Q: The target is phosphohistidine phosphatase, an enzyme that removes phosphate from phosphohistidine. The site is a chemical mixture: a cluster of arginines and histidines carries positive charge, while leucines, prolines and a tyrosine close by offer nonpolar surface. A binder has to satisfy both at once. What do we start from?
Target sequence: MARTRRLTLIRHAKAEDPRSAEDHERALTQNGAADARALGHWLKAQGISPSEVFCSTSVRTRETWAGIVEASGIGGLVENDRRIYLAHPQTLIEVLREASEHTSDLVLVGHSPGVPLLAGLLADGQGDEAALSALEDGFPTCTAAVLAVEVDWADTAPGTARLTALHTARS
Starting binder, a minibinder of 85 residues: QNRVTEEEVRNMVERLLEIYERLREANPDLSEEEILDKHLPAAYDAIEFYLDRRFGDPMPMSEALEAHIFLVRVIEEALRRIRAQ

Co-folded model of the target and the binder:
């Protein structure tokens, strides 16, 4: 019987608006940081405990994961990967394929629209009907998509997962 | 149809080019490659902010592919124009 793996895809929490054409990195707003902590509590309540975390290199994604860790104590080896930053869904699939074969619980922290597109591609209409419907409506900041991955990470491809939950954290 | 127009792509590309030129002026000792690799990506934040306003916040899945096409077109064209200098 093939081992089912868990993937959690997170869009970063609310970040500050760009202030000028010279803005380099947007940090989380106060409300965004609170939402990240709320997401941490939710992830813990679901029993999500990644051994690997792939995080985009932006300030807003790194601060989102830091807030999750602070609130929940959820750990894992964090790899900050610039390929995730505003990435094409196919690039994100390539990143997922690099997860250790021993990882059964994986988190990726990224951006819109790549993260929701990835969730949709991997699930391909498979999963919880309410979660699939909610995915069609949008993927707000600080939203987590939880997927059951039906293959080894190296074989991740469109249609190889099922969407089991979709949660938007607000404090 | 909520399709991306050529004008929208052109406008965002020009914004990235302006940011690149300011980065060059502020960092006269950095190479083009270093600016493109380590400094210009922070300006891609403006693209994500624009996408949220242009395609919805939250963006419905029906708009996500078009938003992604816009993102790719803008970044690829900006890099092409910078490297052609």
């Amino acid at each position: 019987m093939a081992r089912t793996r868990r993937l959690t895809l997170i869009r970063h929490a609310k970040a500050e608006d760009p202030r000028s054409a010279e803005d380099h990195e947007r940090a989380l707003t106060q409300n965004g940081a609170a939402d990240a902590r709320a997401l941490g509590h939710w992830l813990k309540a679901q029993g999500i405990s990644p051994s690997e975390v792939f995080c985009s290199t932006s300030v807003r994604t790194r601060e989102t994961w830091a807030g999750i860790v602070e609130a929940s104590g959820i750990g894992g080896l964090v790899e900050n990967d610039r390929r995730i930053y505003l990435a094409h869904p196919q690039t994100l699939i390539e990143v997922l394929r690099e997860a250790s074969e021993h990882t059964s619980d994986l988190v990726l922290v990224g951006h819109s629209p790549g993260v929701p597109l990835l969730a949709g591609l991997l699930a391909d209409g498979q999963g919880d009907e309410a979660a699939l419907s909610a995915l069609e409506d949008g993927f707000p900041t600080c939203t987590a998509a939880v997927l059951a991955v039906e293959v080894d990470w190296a074989d991740t491809a469109p249609g190889t997962a099922r969407l089991t939950a979709l949660h938007t954290a607000r404090s | 149809q909520n399709r991306v127009t050529e004008e929208e792509v052109r406008n965002m590309v020009e914004r990235l080019l302006e940011i690149y030129e300011r980065l060059r002026e502020a960092n006269p000792d950095l190479s083009e490659e270093e600016i493109l690799d380590k400094h210009l990506p922070a300006a891609y934040d403006a693209i994500e902010f624009y996408l949220d306003r242009r395609f919805g916040d939250p963006m419905p899945m029906s708009e996500a592919l078009e938003a992604h096409i816009f993102l790719v077109r803008v970044i690829e064209e900006a890099l092409r124009r910078i490297r052609a200098q």

A: The starting binder lays three helices on the site. Its second helix points acids at the target's arginines, and its third sets nonpolar side chains against the target's leucines and prolines. Structures and outcomes alike are computed estimates, not measurements, and whether any of these designs really binds is unknown.

Q: Take E48M/M61Q first. In the parent sequence, Glu48 on helix 2 forms salt bridges with the target's Arg11, Arg26 and Arg60, hydrogen-bonds to His12 and His111, and touches Leu86. Met61, on helix 3, packs against Pro116, Leu117, Leu135 and Glu136. What happens when both change?

A: Predicted binding is unchanged, so the parent sequence stays. Met48 gives up the salt bridges and rests on Ser112 and Pro113. Gln61 still lies against Pro116, Leu135 and Glu136, and its side chain hydrogen-bonds to the backbone of Pro116. That new polar contact may offset part of the lost charge pairing, but the pair cannot show which mutation does what.

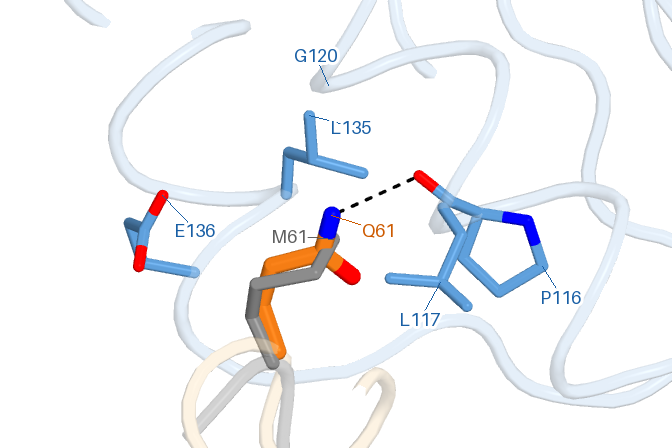
M61Q in close-up, with the old side chain in gray, the new one in orange and the target's Pro116, Leu117, Gly120, Leu135 and Glu136 in blue. The close-ups each come from a single predicted structure, whose polar contacts are dashed; the text counts only contacts that most of the models share.

Q: What about M59W? Met59 sits in the loop before helix 3 and only grazes the target, near Ser112, Pro113 and Phe139.

A: This variant is inferior by the score. Trp59 does gain firm packing on Ser112 and Pro113, but elsewhere Met61 loses its contact with Leu117 and Asp45 loses its hydrogen bonds to Tyr85. The likely reason is size: a bulky aromatic ring here may disturb better contacts nearby.

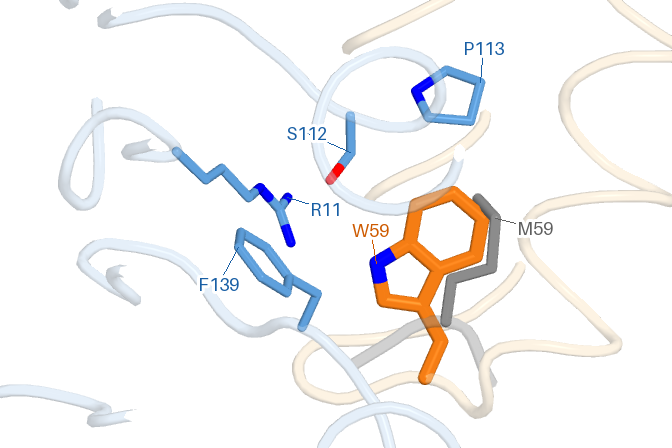
M59W in close-up, with the target's Arg11, Ser112, Pro113 and Phe139.

Q: Next is H68N. His68, on helix 3, packs against the target's His88, Pro89 and Leu117.

A: The mutation is predicted to be neutral. The shorter Asn68 keeps only Leu117, and Arg22 and Asp45 each lose a contact elsewhere. Perhaps the Leu117 contact is the one that matters most here; the parent sequence is kept either way.

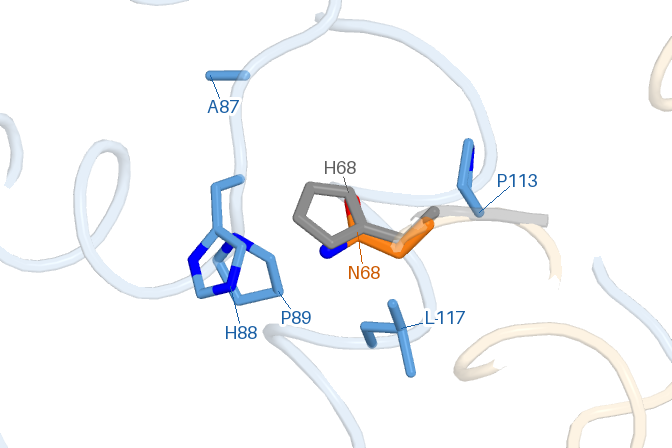
H68N in close-up, with the target's Ala87, His88, Pro89, Pro113 and Leu117.

Q: Now M61P/L71E. Met61 has the nonpolar contacts already described, plus a backbone hydrogen bond with Glu136. Leu71, further along helix 3, packs on Leu86.

A: The predicted effect is strongly negative. The model settles on no trustworthy arrangement, so there are no new contacts to read. Both mutations remove a nonpolar side chain that meets the target, and Glu71 would put a charge beside Leu86, which probably hurts. The two are not separated.

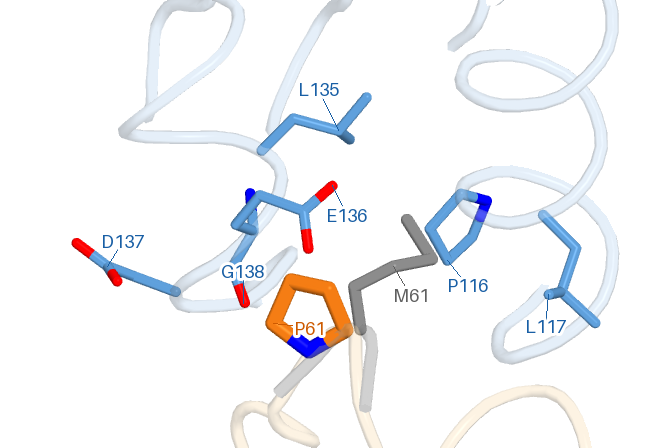
M61P laid onto the earlier design's pose, with the target's Pro116, Leu117, Leu135, Glu136, Asp137 and Gly138.

Q: And D45S/M59Y/L71I? Asp45, on helix 2, forms salt bridges with Arg26 and Arg60 and hydrogen-bonds to Tyr85, although Glu25, also negative, is close. Met59 makes its glancing loop contacts, and Leu71 packs on Leu86.

A: Predicted binding is greatly reduced, again without a reliable pose. Serine carries no charge, so losing the pairing with the two arginines is a reasonable suspect, but the three mutations arrive together and none can be blamed alone.

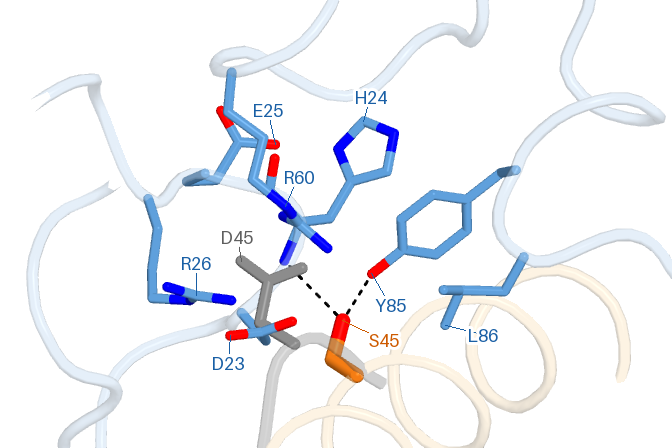
D45S in close-up, with the target's Asp23, His24, Glu25, Arg26, Arg60, Tyr85 and Leu86.

Q: Consider R15N/I19F on helix 1. Arg15 has no steady contact with the target, while Ile19 packs on Ala21.

A: Nothing changes in the prediction, and the parent sequence stands. Neither Asn15 nor Phe19 holds a steady contact, Arg22 loses its salt bridge with Glu22, and Leu71 loses Leu86. The contacts don't explain why these losses carry no penalty.

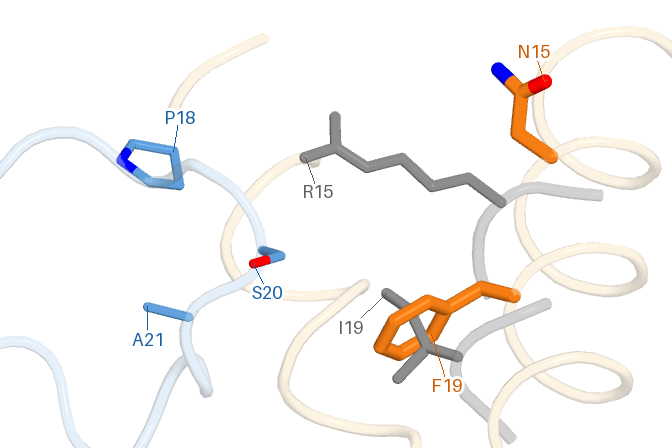
I19F and R15N in close-up, with the target's Pro18, Ser20 and Ala21.

Q: What does E48M do on its own? Glu48 is the residue bridging to Arg11, Arg26 and Arg60.

A: Alone, it is predicted to be highly deleterious, and the model finds no dependable pose. Methionine cannot pair with the arginines, which is the likely problem. Yet the same mutation combined with M61Q came out even, so its cost seems to depend on context, in a way the contacts leave unclear.

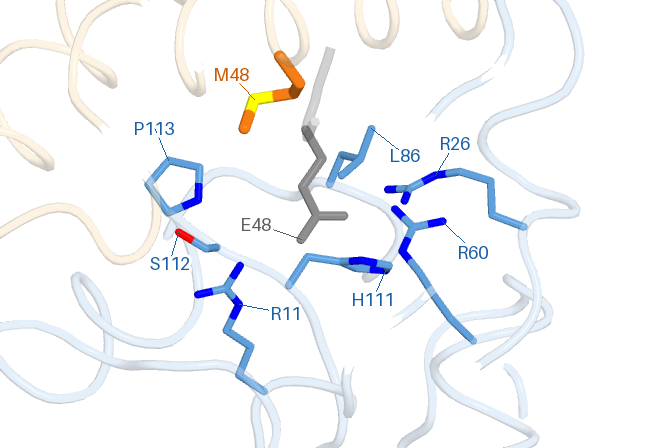
E48M in close-up, with the target's Arg11, Arg26, Arg60, Leu86, His111, Ser112 and Pro113.

Q: Then Y44L. Tyr44, on helix 2, packs on Tyr85 and Leu86.

A: Predicted binding is improved, and this variant becomes the parent sequence. Leu44 packs on Tyr85 alone, and some contacts from helix 1 disappear, so the contact list does not account for the gain. A smaller, wholly nonpolar side chain may simply suit this patch better.

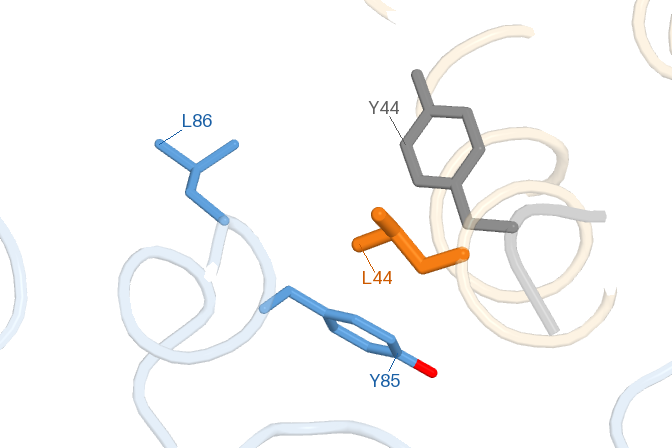
Y44L in close-up, with the target's Tyr85 and Leu86.

Q: Suppose tyrosine returns along with a second change, as L44Y/D52E. Leu44 packs on Tyr85, and Asp52, near the end of helix 2, forms a salt bridge with Arg11.

A: The score barely moves, so Leu44 and Asp52 remain. Tyr44 packs on Tyr85 and Leu86 and hydrogen-bonds to the backbone of Tyr85, while Glu52 keeps the bridge to Arg11. Glu48, however, loses its own bridge to Arg11. Aspartate and glutamate carry the same charge, which may be why position 52 takes the swap quietly.

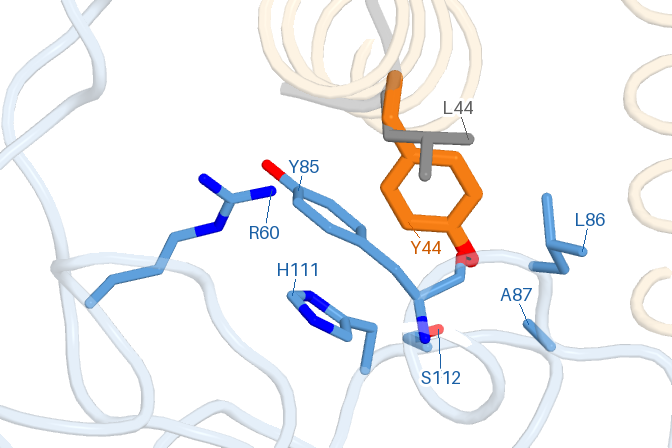
L44Y in close-up, with the target's Arg60, Tyr85, Leu86, Ala87, His111 and Ser112.

Q: Next, P41F/P58A/H68Q. Pro41, on helix 2, packs on Glu25 and Tyr85. Pro58, in the loop, packs on Gly138 and Pro140. His68 packs on His88, Pro89 and Leu117 and hydrogen-bonds to the backbone of Ala87.

A: This combination is predicted to boost binding, and all three mutations are carried forward. Phe41 packs on His24 and Tyr85, Ala58 only skims Pro140, and Gln68 keeps its packing partners and adds Pro113. Asp45 swaps its bridge to Arg26 for contacts with His24 and Tyr85. Phe41's aromatic ring against Tyr85 may help, but the trio does not isolate it.

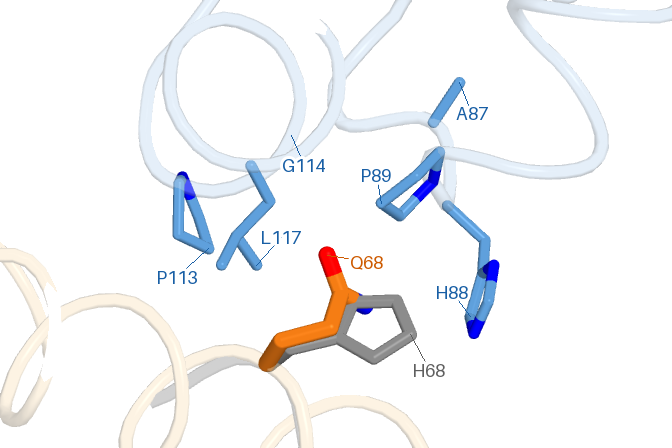
H68Q in close-up, with the target's Ala87, His88, Pro89, Pro113, Gly114 and Leu117.

Q: What follows from L44I/P60K/A64V? Leu44 packs on Tyr85 and Leu86, Pro60 lightly brushes Glu136, Asp137 and Gly138 from the loop, and Ala64 on helix 3 packs on Leu117.

A: The variant is far inferior by the score. Ile44 and Lys60 keep the old contacts, and Val64 even adds Pro113 and Pro116. But Met61 loses Pro116 and Leu117, and Glu48 loses Leu86. The larger valine may crowd its neighbors, though three mutations together leave that unproven.

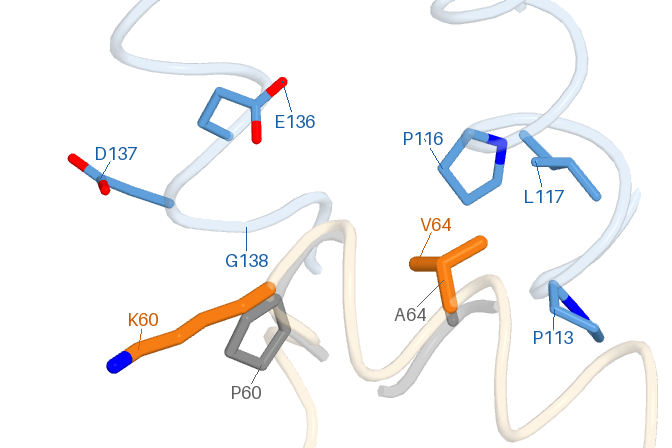
A64V and P60K in close-up, with the target's Pro113, Pro116, Leu117, Glu136, Asp137 and Gly138.

Q: And D45E/L51K/P60N? Asp45 now packs on Asp23 and His24 and hydrogen-bonds to Tyr85 and to the backbone of His24. Leu51, on helix 2, has no steady contact, and Pro60 makes its light loop contacts.

A: It is predicted to be severely deleterious, with no pose worth reading. Glu45 keeps the negative charge, so charge loss at that position is not the answer. The extra length may not fit, but the contacts don't settle it.

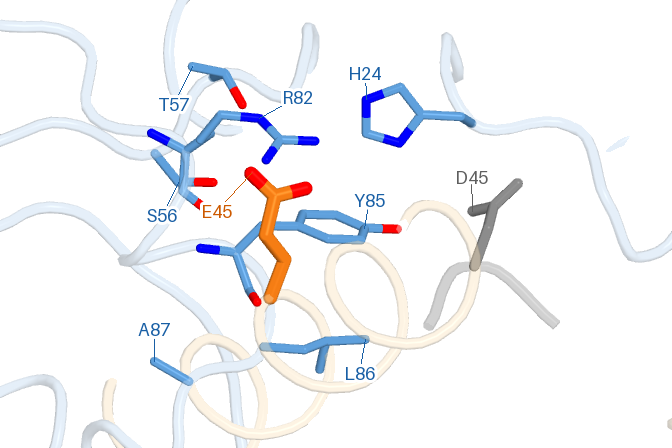
D45E laid onto the earlier design's pose, with the target's His24, Ser56, Thr57, Arg82, Tyr85, Leu86 and Ala87.

Q: Now three tyrosines: I19Y/D45Y/E48Y. Ile19 packs on Glu22. Asp45 has the contacts just listed, and Glu48 bridges to Arg26 and Arg60, hydrogen-bonds to His12 and packs on Leu86.

A: Predicted binding drops sharply, and no convincing pose emerges. The variant removes two negative charges from a surface rich in arginine, a probable cause, though the share of each mutation is unknown.

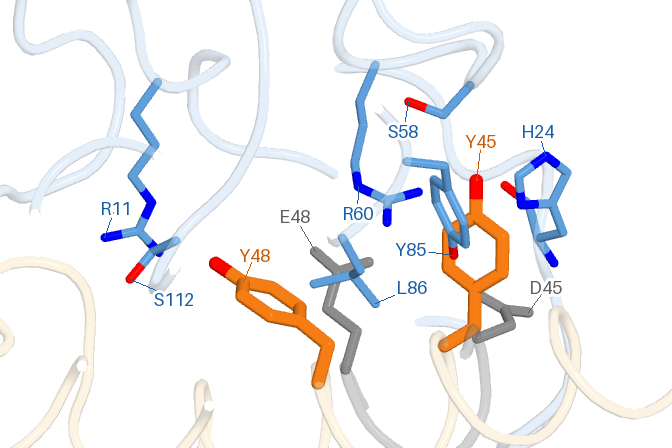
D45Y and E48Y laid onto the earlier design's pose, with the target's Arg11, His24, Ser58, Arg60, Tyr85, Leu86 and Ser112.

Q: A single change, A67N. Ala67, on helix 3, packs on Pro113.

A: This mutation is predicted to diminish binding by a wide margin. Asn67 hardly meets Pro113, and Asp45 loses its hydrogen bond to Tyr85. A larger, polar side chain is probably a poor match for the nonpolar proline.

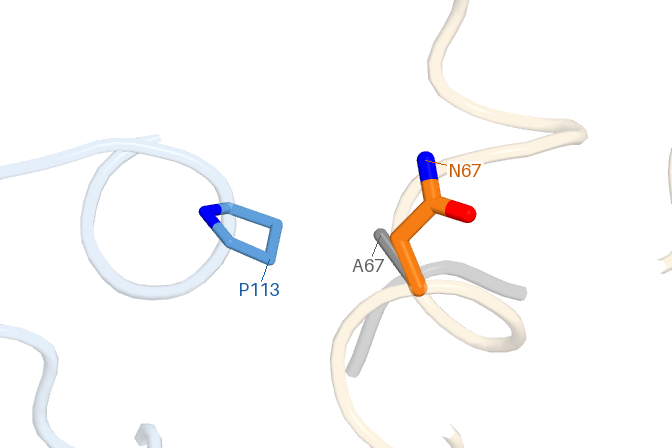
A67N in close-up, with the target's Pro113.

Q: Finally, A26K/I75M. Ala26, on helix 1, and Ile75, on helix 3, both lack steady contact with the target.

A: The predicted effect is positive, so both mutations enter the parent sequence. Lys26 forms a salt bridge with Glu22, and Ile19, Arg22 and Leu23 gain contacts in the same area. Met75 still touches nothing steadily. Opposite charges meeting at Glu22 are the likeliest source of the gain, although the two mutations are not tested apart.

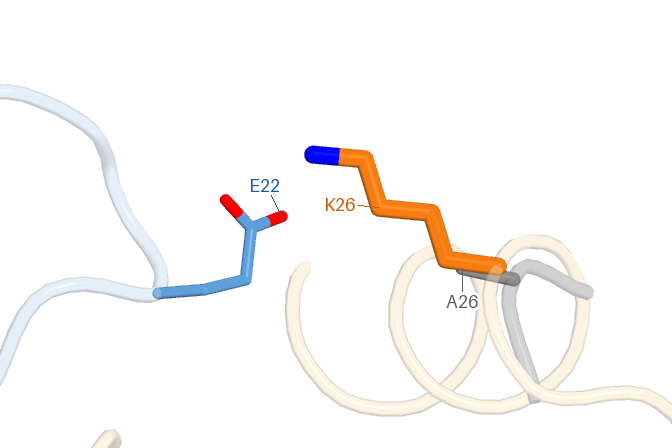
A26K, with the old binder laid onto the new pose, beside the target's Glu22.

Q: So which design ends up best?

A: The last one, carrying A26K, P41F, Y44L, P58A, H68Q and I75M. Its predicted binding is far better than the starting design's, and its modelled interface is confident.
Best design: QNRVTEEEVRNMVERLLEIYERLREKNPDLSEEEILDKHLFAALDAIEFYLDRRFGDAMPMSEALEAQIFLVRVMEEALRRIRAQ

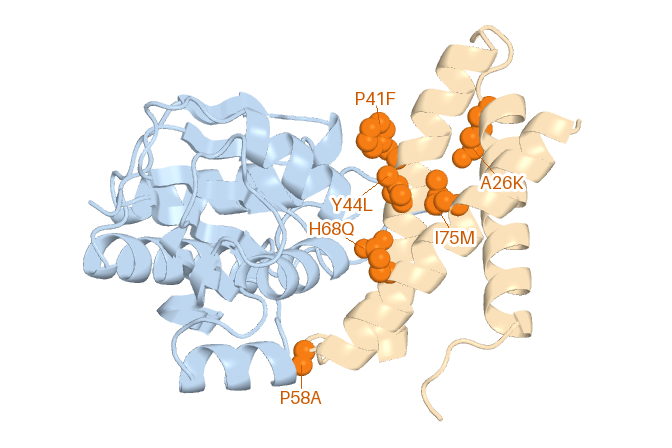
The whole final complex, with the target in pale blue, the binder in pale orange and the side chains that differ from the start as orange spheres.

Q: What does this target want from a binder?

A: The predictions favor acids on helix 2 facing the arginines. Keep Asp45 and Glu48: every variant changing Asp45 fails badly, even with glutamate, though always with companions. E48M fails alone and breaks even only beside M61Q. At position 52, either acid appears to serve for Arg11.

On helix 3, they favor nonpolar contact with Leu86, Pro113, Pro116 and Leu117. Position 67 should stay small and nonpolar, as A67N shows by itself. Ala64 and Leu71 are also best left alone, though their changes were tested only in groups. Met61 suits its pocket; glutamine is tolerated in one pair, while proline appears only in a failed one. Position 68 is more forgiving, accepting histidine, asparagine or glutamine.

Around Tyr85, leucine at 44 beats tyrosine in the direct swap, and phenylalanine at 41 belongs to a successful trio. On helix 1, a positive side chain at 26 can meet Glu22. In the loop, avoid a bulky tryptophan at 59: gaining a contact there does not make up for disturbing others.